# Mutating a minibinder against TonB

The starting design was an 84-residue minibinder, modelled against the energy transducer TonB from a Bacteroidia bacterium.

Target sequence: MKRLSFILLLIGFSLSVHAQDETTEGIVYRIAEVNPAFPGGEGALANFLRENIEYPAFSREEDIEGEVFVQFVVNSDGRISNIELLKGIGGGCDEEAMRVVGIMPDWIPGENNGVLVNVYFVLPINFRLY

Starting binder sequence: SKRIISGSALNEEELIKILADVLIDRIHKAAKKLGISSEEVLKELREIAEKGDPVDAKIPKYILKEMKKLGSSDFDEFVKKYRQ

Predicted starting complex, target first:
């Protein structure tokens, strides 16, 4: 039991984890019956990213491409908090991805048993040069 | 012109994969820093996979399956192969 808790701390995953910052309190689910959603749906999300992401000059110059994975909490009131880079590609893309997540409107919260809950969301953002 | 192709919510399989990728690196680094052997890491992964909450068990199960695919019985060796 103590070893299990120790490894879980190292990997940072749990179904029920109290938030450690002031913007998220209570349980944060990794999986919800109803997933949180960007207002207006996936098409609106795609448009928002396209309109707001600025490809960093260094990444354009160095031909850096790839997917950046940003994790955040969609709170039960729809606010975004706890923005974290899970996996990046460098060149300024990671910072840009996190900046744009930070300026998103409130999301539609997730649900468990008809109740609005705090849910982690992992957003892949694809940087491509054409 | 340049394009940014946004992603949608990951399906469960995709989510498990990306979380496993991140955790493999974090576990490896933490184990090295704390002096935790590869054998001890594997023991804990197996315990979570077998006795843990079903949701939490999915990621250790994925990692152990990937180790089998790469023919690795040592976690440090696995990490090196997996990153390739």

The binder's first helix lay across the target, with Ile18, Val22 and Leu23 against hydrophobic side chains. From the same helix, Asp21 formed a salt bridge with target Lys87, and Arg26 another with target Glu84. In the preceding loop, binder Ala9 rested on target Phe121, and binder Leu10 on target Val122 and Pro124. The second helix met the target's N-terminal segment at Ile7.

All structures and effects on binding described here came from prediction, not from laboratory experiments. Each variant was built on, and compared with, the best binder so far, called the working design.

## K2E

The predicted effect of K2E on binding was neutral. Binder Lys2 had only brushed target Arg128, Leu129 and Tyr130, while the glutamate made a backbone-to-backbone hydrogen bond with Tyr130. Such a bond needs no particular side chain, which may be why reversing the charge mattered little. The starting design stayed in place.

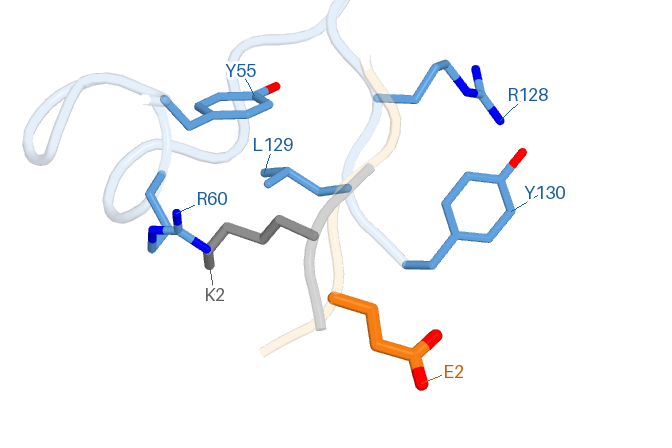
K2E near target Arg128, Leu129 and Tyr130, with the old side chain gray, the new one orange and target residues blue. The close-ups each come from a single predicted structure, whose polar contacts are dashed; only those that persist from model to model count as bonds in the text.

## I4P and D56E

The variant with I4P and D56E was predicted to engage the target about as strongly as the working design. Proline, like isoleucine before it, only grazed the target around Asn126. Binder Asp56 had skimmed target Ser14 and Leu15, and the longer glutamate reached target Leu8 and Phe13. Those greasy partners probably offered a carboxylate little, and neither mutation was kept.

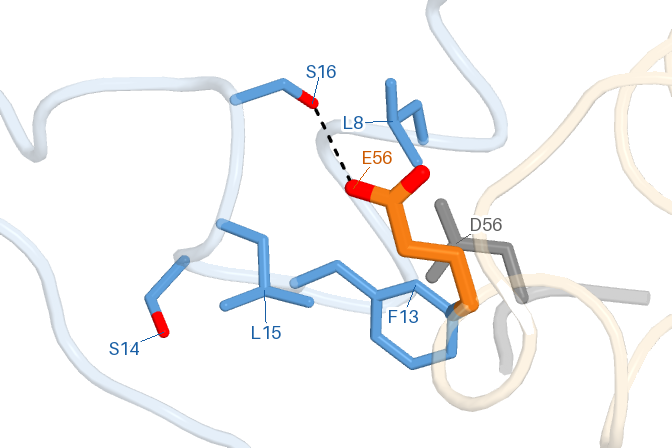
D56E beside target Leu8, Phe13, Ser14 and Leu15.

## L10I and E40A

With L10I and E40A, the working design remained the better predicted binder. Isoleucine touched target Val122 and Pro124 just as leucine had, while Ala40 gave up the glutamate's faint contact with target Arg3. Branching nearer the backbone may have fitted less well, or the lost charge may have mattered; the contacts did not settle it.

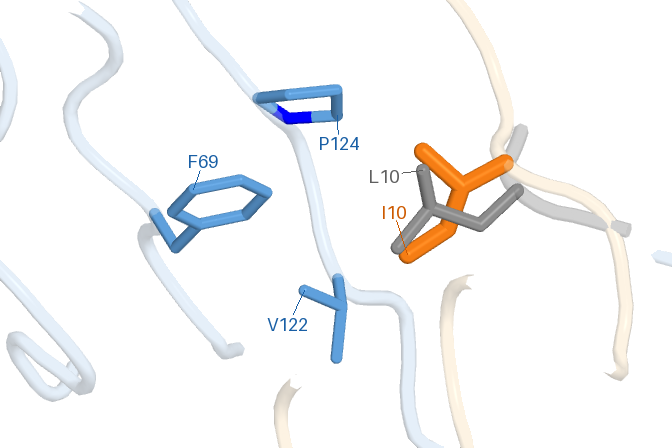
L10I against target Phe69, Val122 and Pro124.

## D56H

D56H looked like a non-event for predicted binding. Histidine barely reached target Leu15, much like the aspartate. Elsewhere, binder Ile27 and Glu44 gained packing on the target's N-terminal segment, to no evident benefit. Position 56 seemed peripheral, and the mutation was dropped.

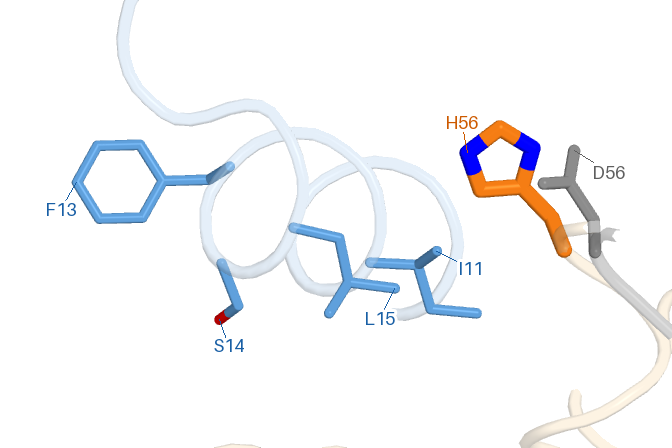
D56H near target Ser14 and Leu15.

## S1R and P54D

The outcome of S1R with P54D was a predicted gain in binding. Binder Ser1 had hardly touched target Tyr130, whereas arginine, long and positively charged, formed a salt bridge with target Asp63. Position 54 had no lasting target contact either way, though its neighbour Val55 now leaned on target Arg30, and binder Ile27 and Glu44 gained packing too. The salt bridge was the most direct explanation, but an indirect role for Asp54 could not be excluded. This variant became the working design.

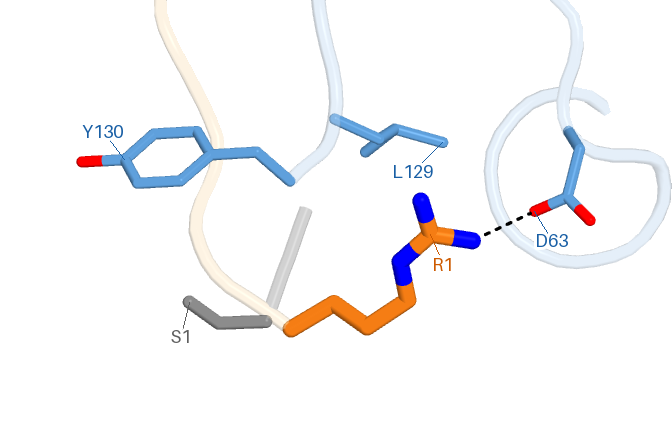
S1R with target Asp63, Leu129 and Tyr130, the old binder laid onto the new pose.

## I18V and V41Y

With I18V and V41Y, the binder held the target about as tightly as before in the model. The shorter Val18 kept target Phe69 but lost target Lys87, and binder Asp21 lost its salt bridge to that lysine. Tyr41 settled on target Phe6, which valine had only brushed. Gains and losses may have cancelled, and the pair was set aside.

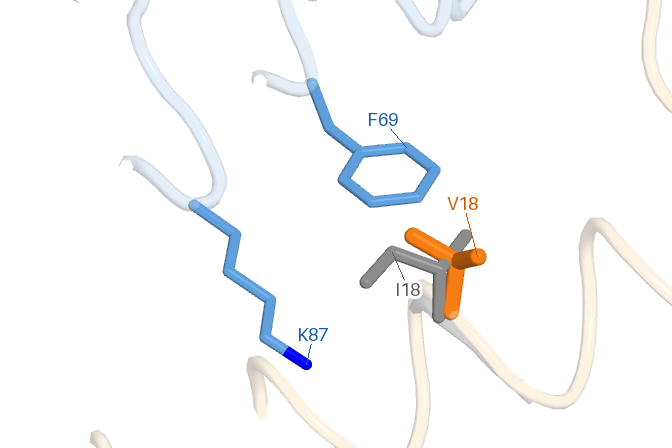
I18V beside target Phe69 and Lys87.

## R26Y and K51A

The predicted effect of R26Y with K51A was strongly negative. Binder Arg26 had lain against target Leu10 and paired with target Glu84; tyrosine, lacking the charge and flexibility, held no steady contact. Position 51 stayed clear of the target in both forms. Binder Glu44 also lost its hydrogen bonds to target Ser5 and Phe6. The missing arginine was the obvious suspect, though this pair could not prove it, and both mutations were discarded.

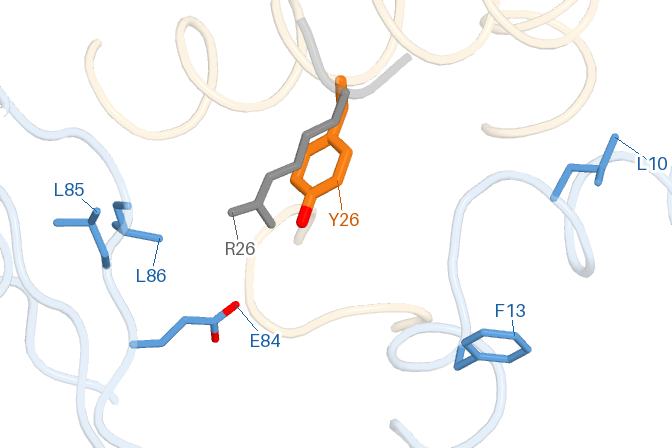
R26Y near target Leu10, Glu84, Leu85 and Leu86.

## R1F and S6H

The R1F and S6H variant was computed to engage the target less strongly than the working design. Phenylalanine could not replace the salt bridge to target Asp63 and only skimmed target Arg60, Leu129 and Tyr130. Binder Ser6 had shared a backbone hydrogen bond with target Asn126, which disappeared with the bulkier histidine. Either loss could have loosened the binder's N-terminal strand, and Arg1 and Ser6 were retained.

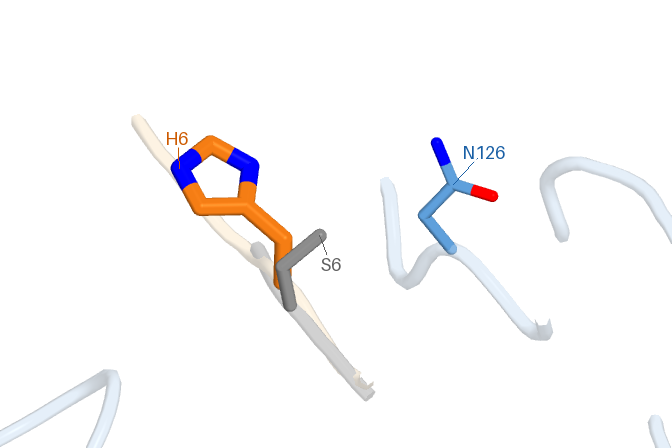
S6H next to target Asn126.

## I5V and G35S

I5V with G35S only matched the working design as a predicted binder. Binder Ile5 had sat among target Leu49, Ile53 and Phe127, and valine, one carbon smaller, no longer reached the phenylalanine. Binder Arg3 gained hydrogen bonds to the backbone of target Arg50 and Ile53, perhaps compensating. Position 35 stayed off the interface, and neither change went forward.

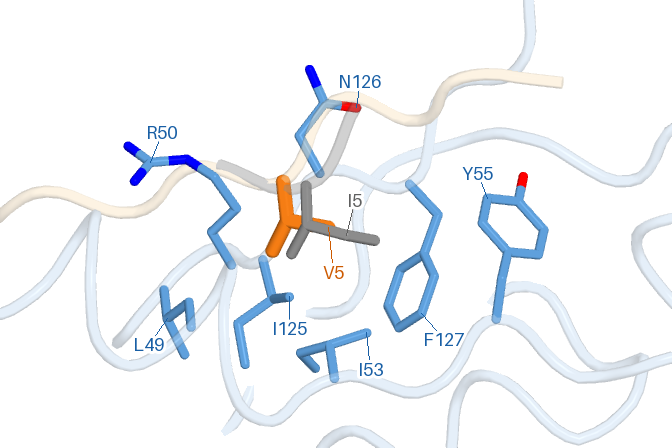
I5V among target Leu49, Ile53 and Phe127.

## L15E and E44D

L15E with E44D came out as a loss for predicted binding. Binder Leu15 had covered target Ile31 and Val122; glutamate kept only Val122 and put a charge on a hydrophobic surface. Binder Glu44 had hydrogen-bonded to target Ser5 and the backbone of Phe6. The shorter aspartate lost both bonds, although it found a salt bridge with target Arg3. Either mutation could have been responsible, and both were dropped.

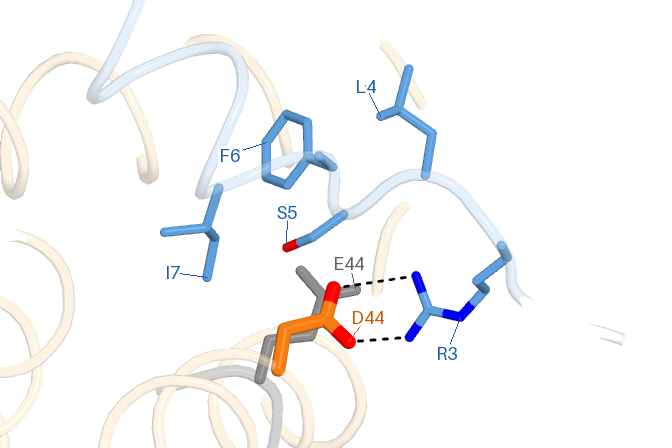
E44D beside target Arg3, Ser5, Phe6 and Ile7.

## R26Y

The outcome of R26Y alone was a predicted loss of binding. Again the packing on target Leu10 and the salt bridge to target Glu84 vanished, and binder Ile27 and Leu45 came away from target Ile7. This isolated the value of Arg26, which was kept. The drop was smaller than with K51A alongside, a difference the contacts did not clearly explain.

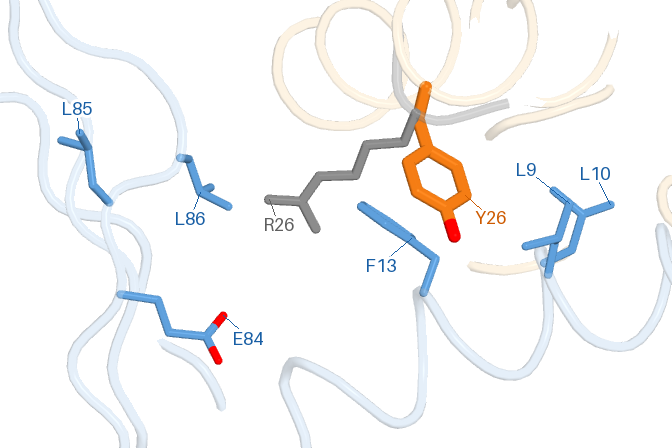
R26Y on its own, near target Leu10 and Glu84.

## R3P and S8G

With R3P and S8G, the binder was predicted to hold the target more tightly. Binder Arg3 had rested on target Tyr55, but with its positive charge close to target Arg60. Proline kept the tyrosine contact without that repulsion, and may also have stiffened the strand. Gly8 made much the same glancing contacts as serine, adding target Leu45. Relief of repulsion was a plausible cause, though the mutations were not separated. Both entered the working design.

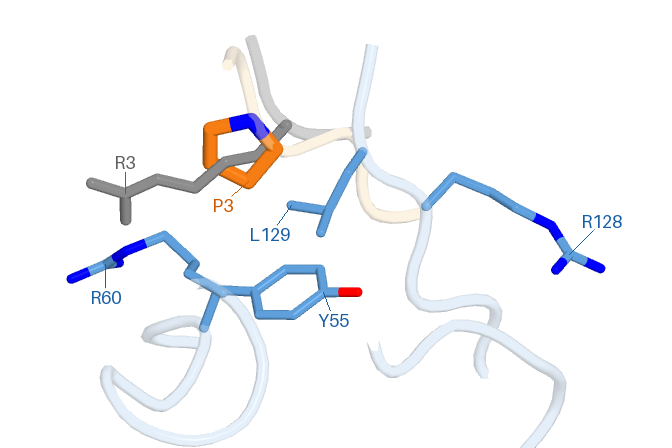
R3P beside target Tyr55 and Arg60.

## L10F

The predicted effect of L10F was strongly negative. Phenylalanine kept leucine's contacts with target Val122 and Pro124 and added target Phe69, but binder Ile18 lost its packing on target Lys87. The ring may have been too bulky, crowding the first helix. Together with the isoleucine variant, this suggested a site particular about shape, and Leu10 stayed.

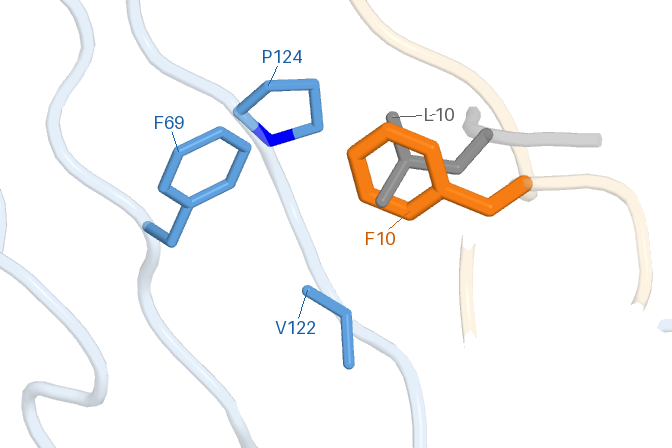
L10F against target Phe69, Val122 and Pro124.

## I4E and A9S

The I4E and A9S variant engaged the target as strongly as the working design, by prediction. Glu4 preserved isoleucine's backbone bond with target Arg128 and its packing on target Tyr130, adding a hydrogen bond to that tyrosine. Ser9 hydrogen-bonded to target Glu42, which alanine had barely reached. Such bonds may only replace ones made with water, and the pair was not adopted.

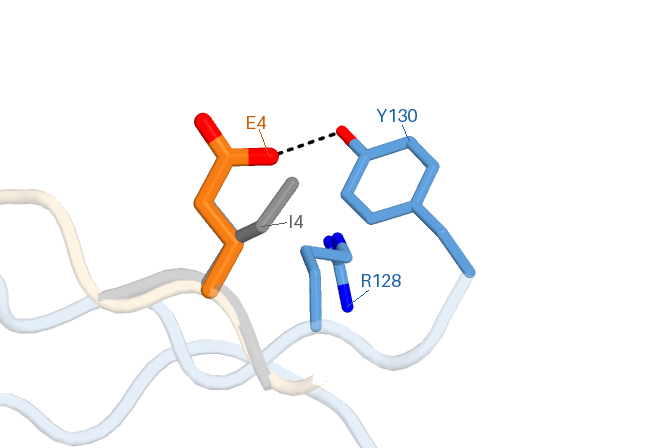
I4E alongside target Arg128 and Tyr130.

## V22W and R26T

V22W with R26T left the working design by far the better predicted binder. Tryptophan kept valine's contact with target Leu86 and extended to target Ser14. Threonine was too short to stand in for binder Arg26, losing the salt bridge to target Glu84 and hydrogen bonds to the backbone of target Leu10 and Leu85. That agreed with the earlier arginine replacements, although the tryptophan's bulk may have contributed. Neither was kept.

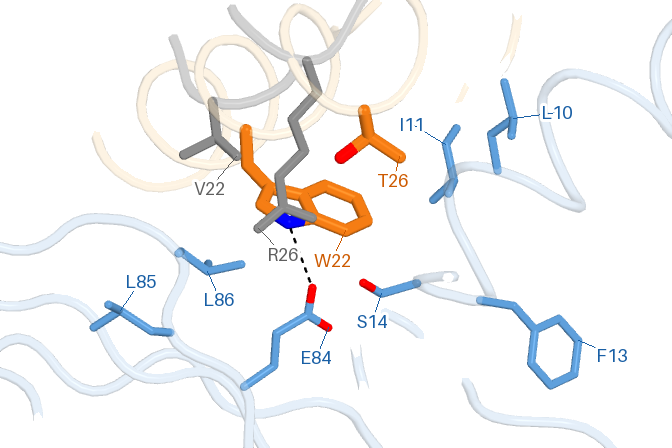
V22W and R26T near target Leu10, Ser14, Glu84, Leu85 and Leu86.

## L15R and E44D

L15R with E44D amounted to a loss for modelled binding. Arginine left target Ile31 and Val122, which leucine had covered, and merely grazed target Arg30. Asp44 again gave up the hydrogen bonds to target Ser5 and Phe6, retaining only target Ile7. Both charges had now fared poorly at position 15, but always alongside E44D, so the blame remained shared. The working design was unchanged.

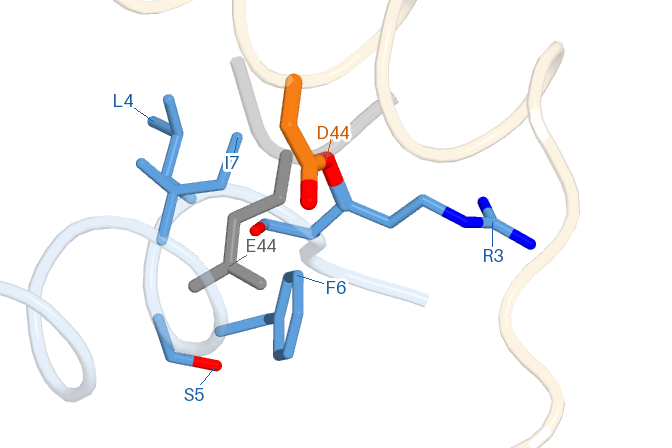
E44D near target Ser5, Phe6 and Ile7.

## I4E and L23Y

The outcome of I4E with L23Y was no real change in predicted binding. Glu4 again kept the backbone bond with target Arg128 and the contact with target Tyr130, suggesting that the main chain did most of the work there. Binder Leu23 had touched target Ile7, Leu10 and Ile11, while tyrosine met only Ile11, at no apparent net cost. The pair was left behind.

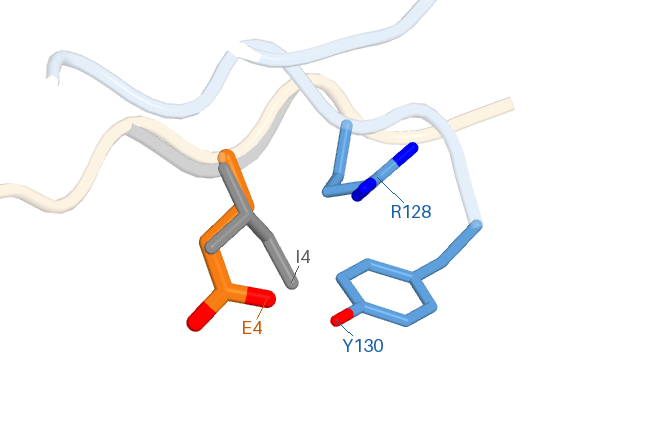
I4E beside target Arg128 and Tyr130.

## A9Y

With A9Y, the binder was predicted to grip the target more tightly. Alanine had scarcely reached target Glu42 and Phe121. Tyrosine lay against both and against target Leu45, and it hydrogen-bonded to the backbone of target Phe38, while its own backbone bonded to Glu42. The ring seemed to fill unused space, with a polar tip suited to the far end. This variant became the working design.

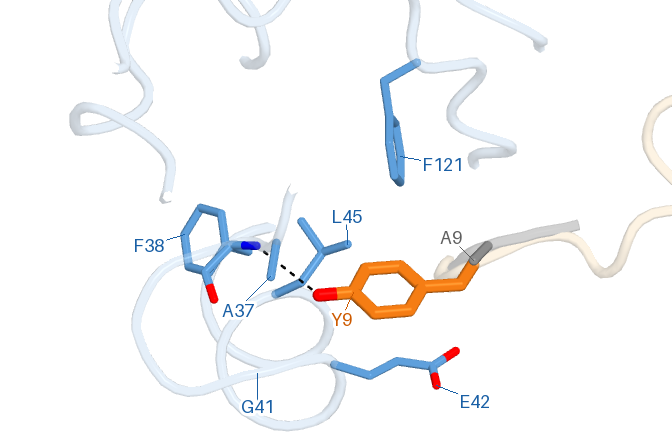
A9Y among target Phe38, Glu42, Leu45 and Phe121.

## Y9R

The predicted effect of Y9R was negative. Arginine formed a salt bridge with target Glu42, bonded to the backbone of target Pro36 and touched target Asn35 and Phe121. However, it lost the tyrosine's packing on target Leu45 and Glu42 and its bond to target Phe38. Filling this site with a ring apparently counted for more than pairing charges, and Tyr9 was retained.

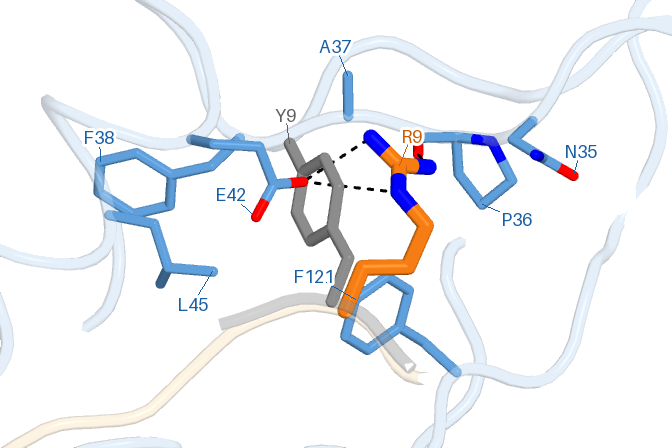
Y9R near target Pro36, Phe38, Glu42, Leu45 and Phe121.

## The final design

The best design was the A9Y variant, which also carried S1R, R3P, S8G and P54D. It was predicted to bind far better than the starting design, with a confidently modelled interface.

Final binder sequence: RKPIISGGYLNEEELIKILADVLIDRIHKAAKKLGISSEEVLKELREIAEKGDDVDAKIPKYILKEMKKLGSSDFDEFVKKYRQ

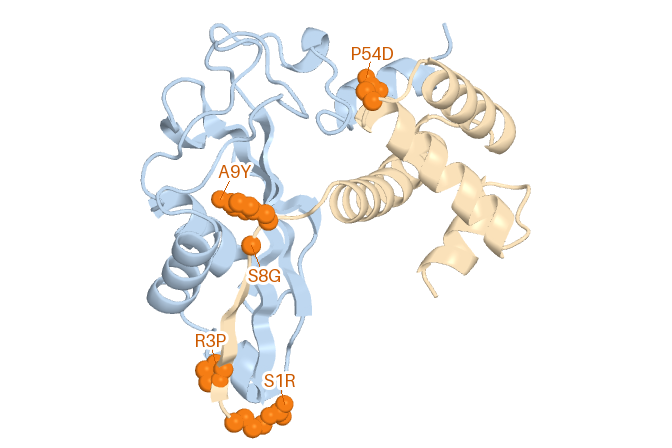
The final complex, with the target pale blue, the binder pale orange and side chains that differ from the start as orange spheres.

## What this target wants from a binder

The predictions favored an N-terminal strand paired with the target's last strand, through backbone bonds from binder positions 2, 4 and 6 to target Tyr130, Arg128 and Asn126. Positions 2 and 4 tolerated other side chains, while binder Ile5 lay among target Leu49, Ile53 and Phe127. The better designs had arginine at position 1, finally bridging target Asp63 and Glu65, and uncharged proline at position 3, near target Arg60.

The clearest preferences, each backed by a single mutation, were at binder positions 9, 10 and 26. Position 9 favored tyrosine against target Leu45 and Phe121, position 10 leucine on target Val122 and Pro124, and position 26 arginine reaching target Glu84. Paired mutations gave weaker support for keeping binder Leu15 on target Val122 and binder Glu44 bonded to target Ser5.

The predictions argued against replacing Arg26 or putting a bulky ring at position 10. More tentatively, they disfavored a charge at position 15, a shorter acid at 44 and a positive charge facing target Arg60. Extra contacts alone, whether at peripheral position 56 or from Phe10, brought no predicted gain.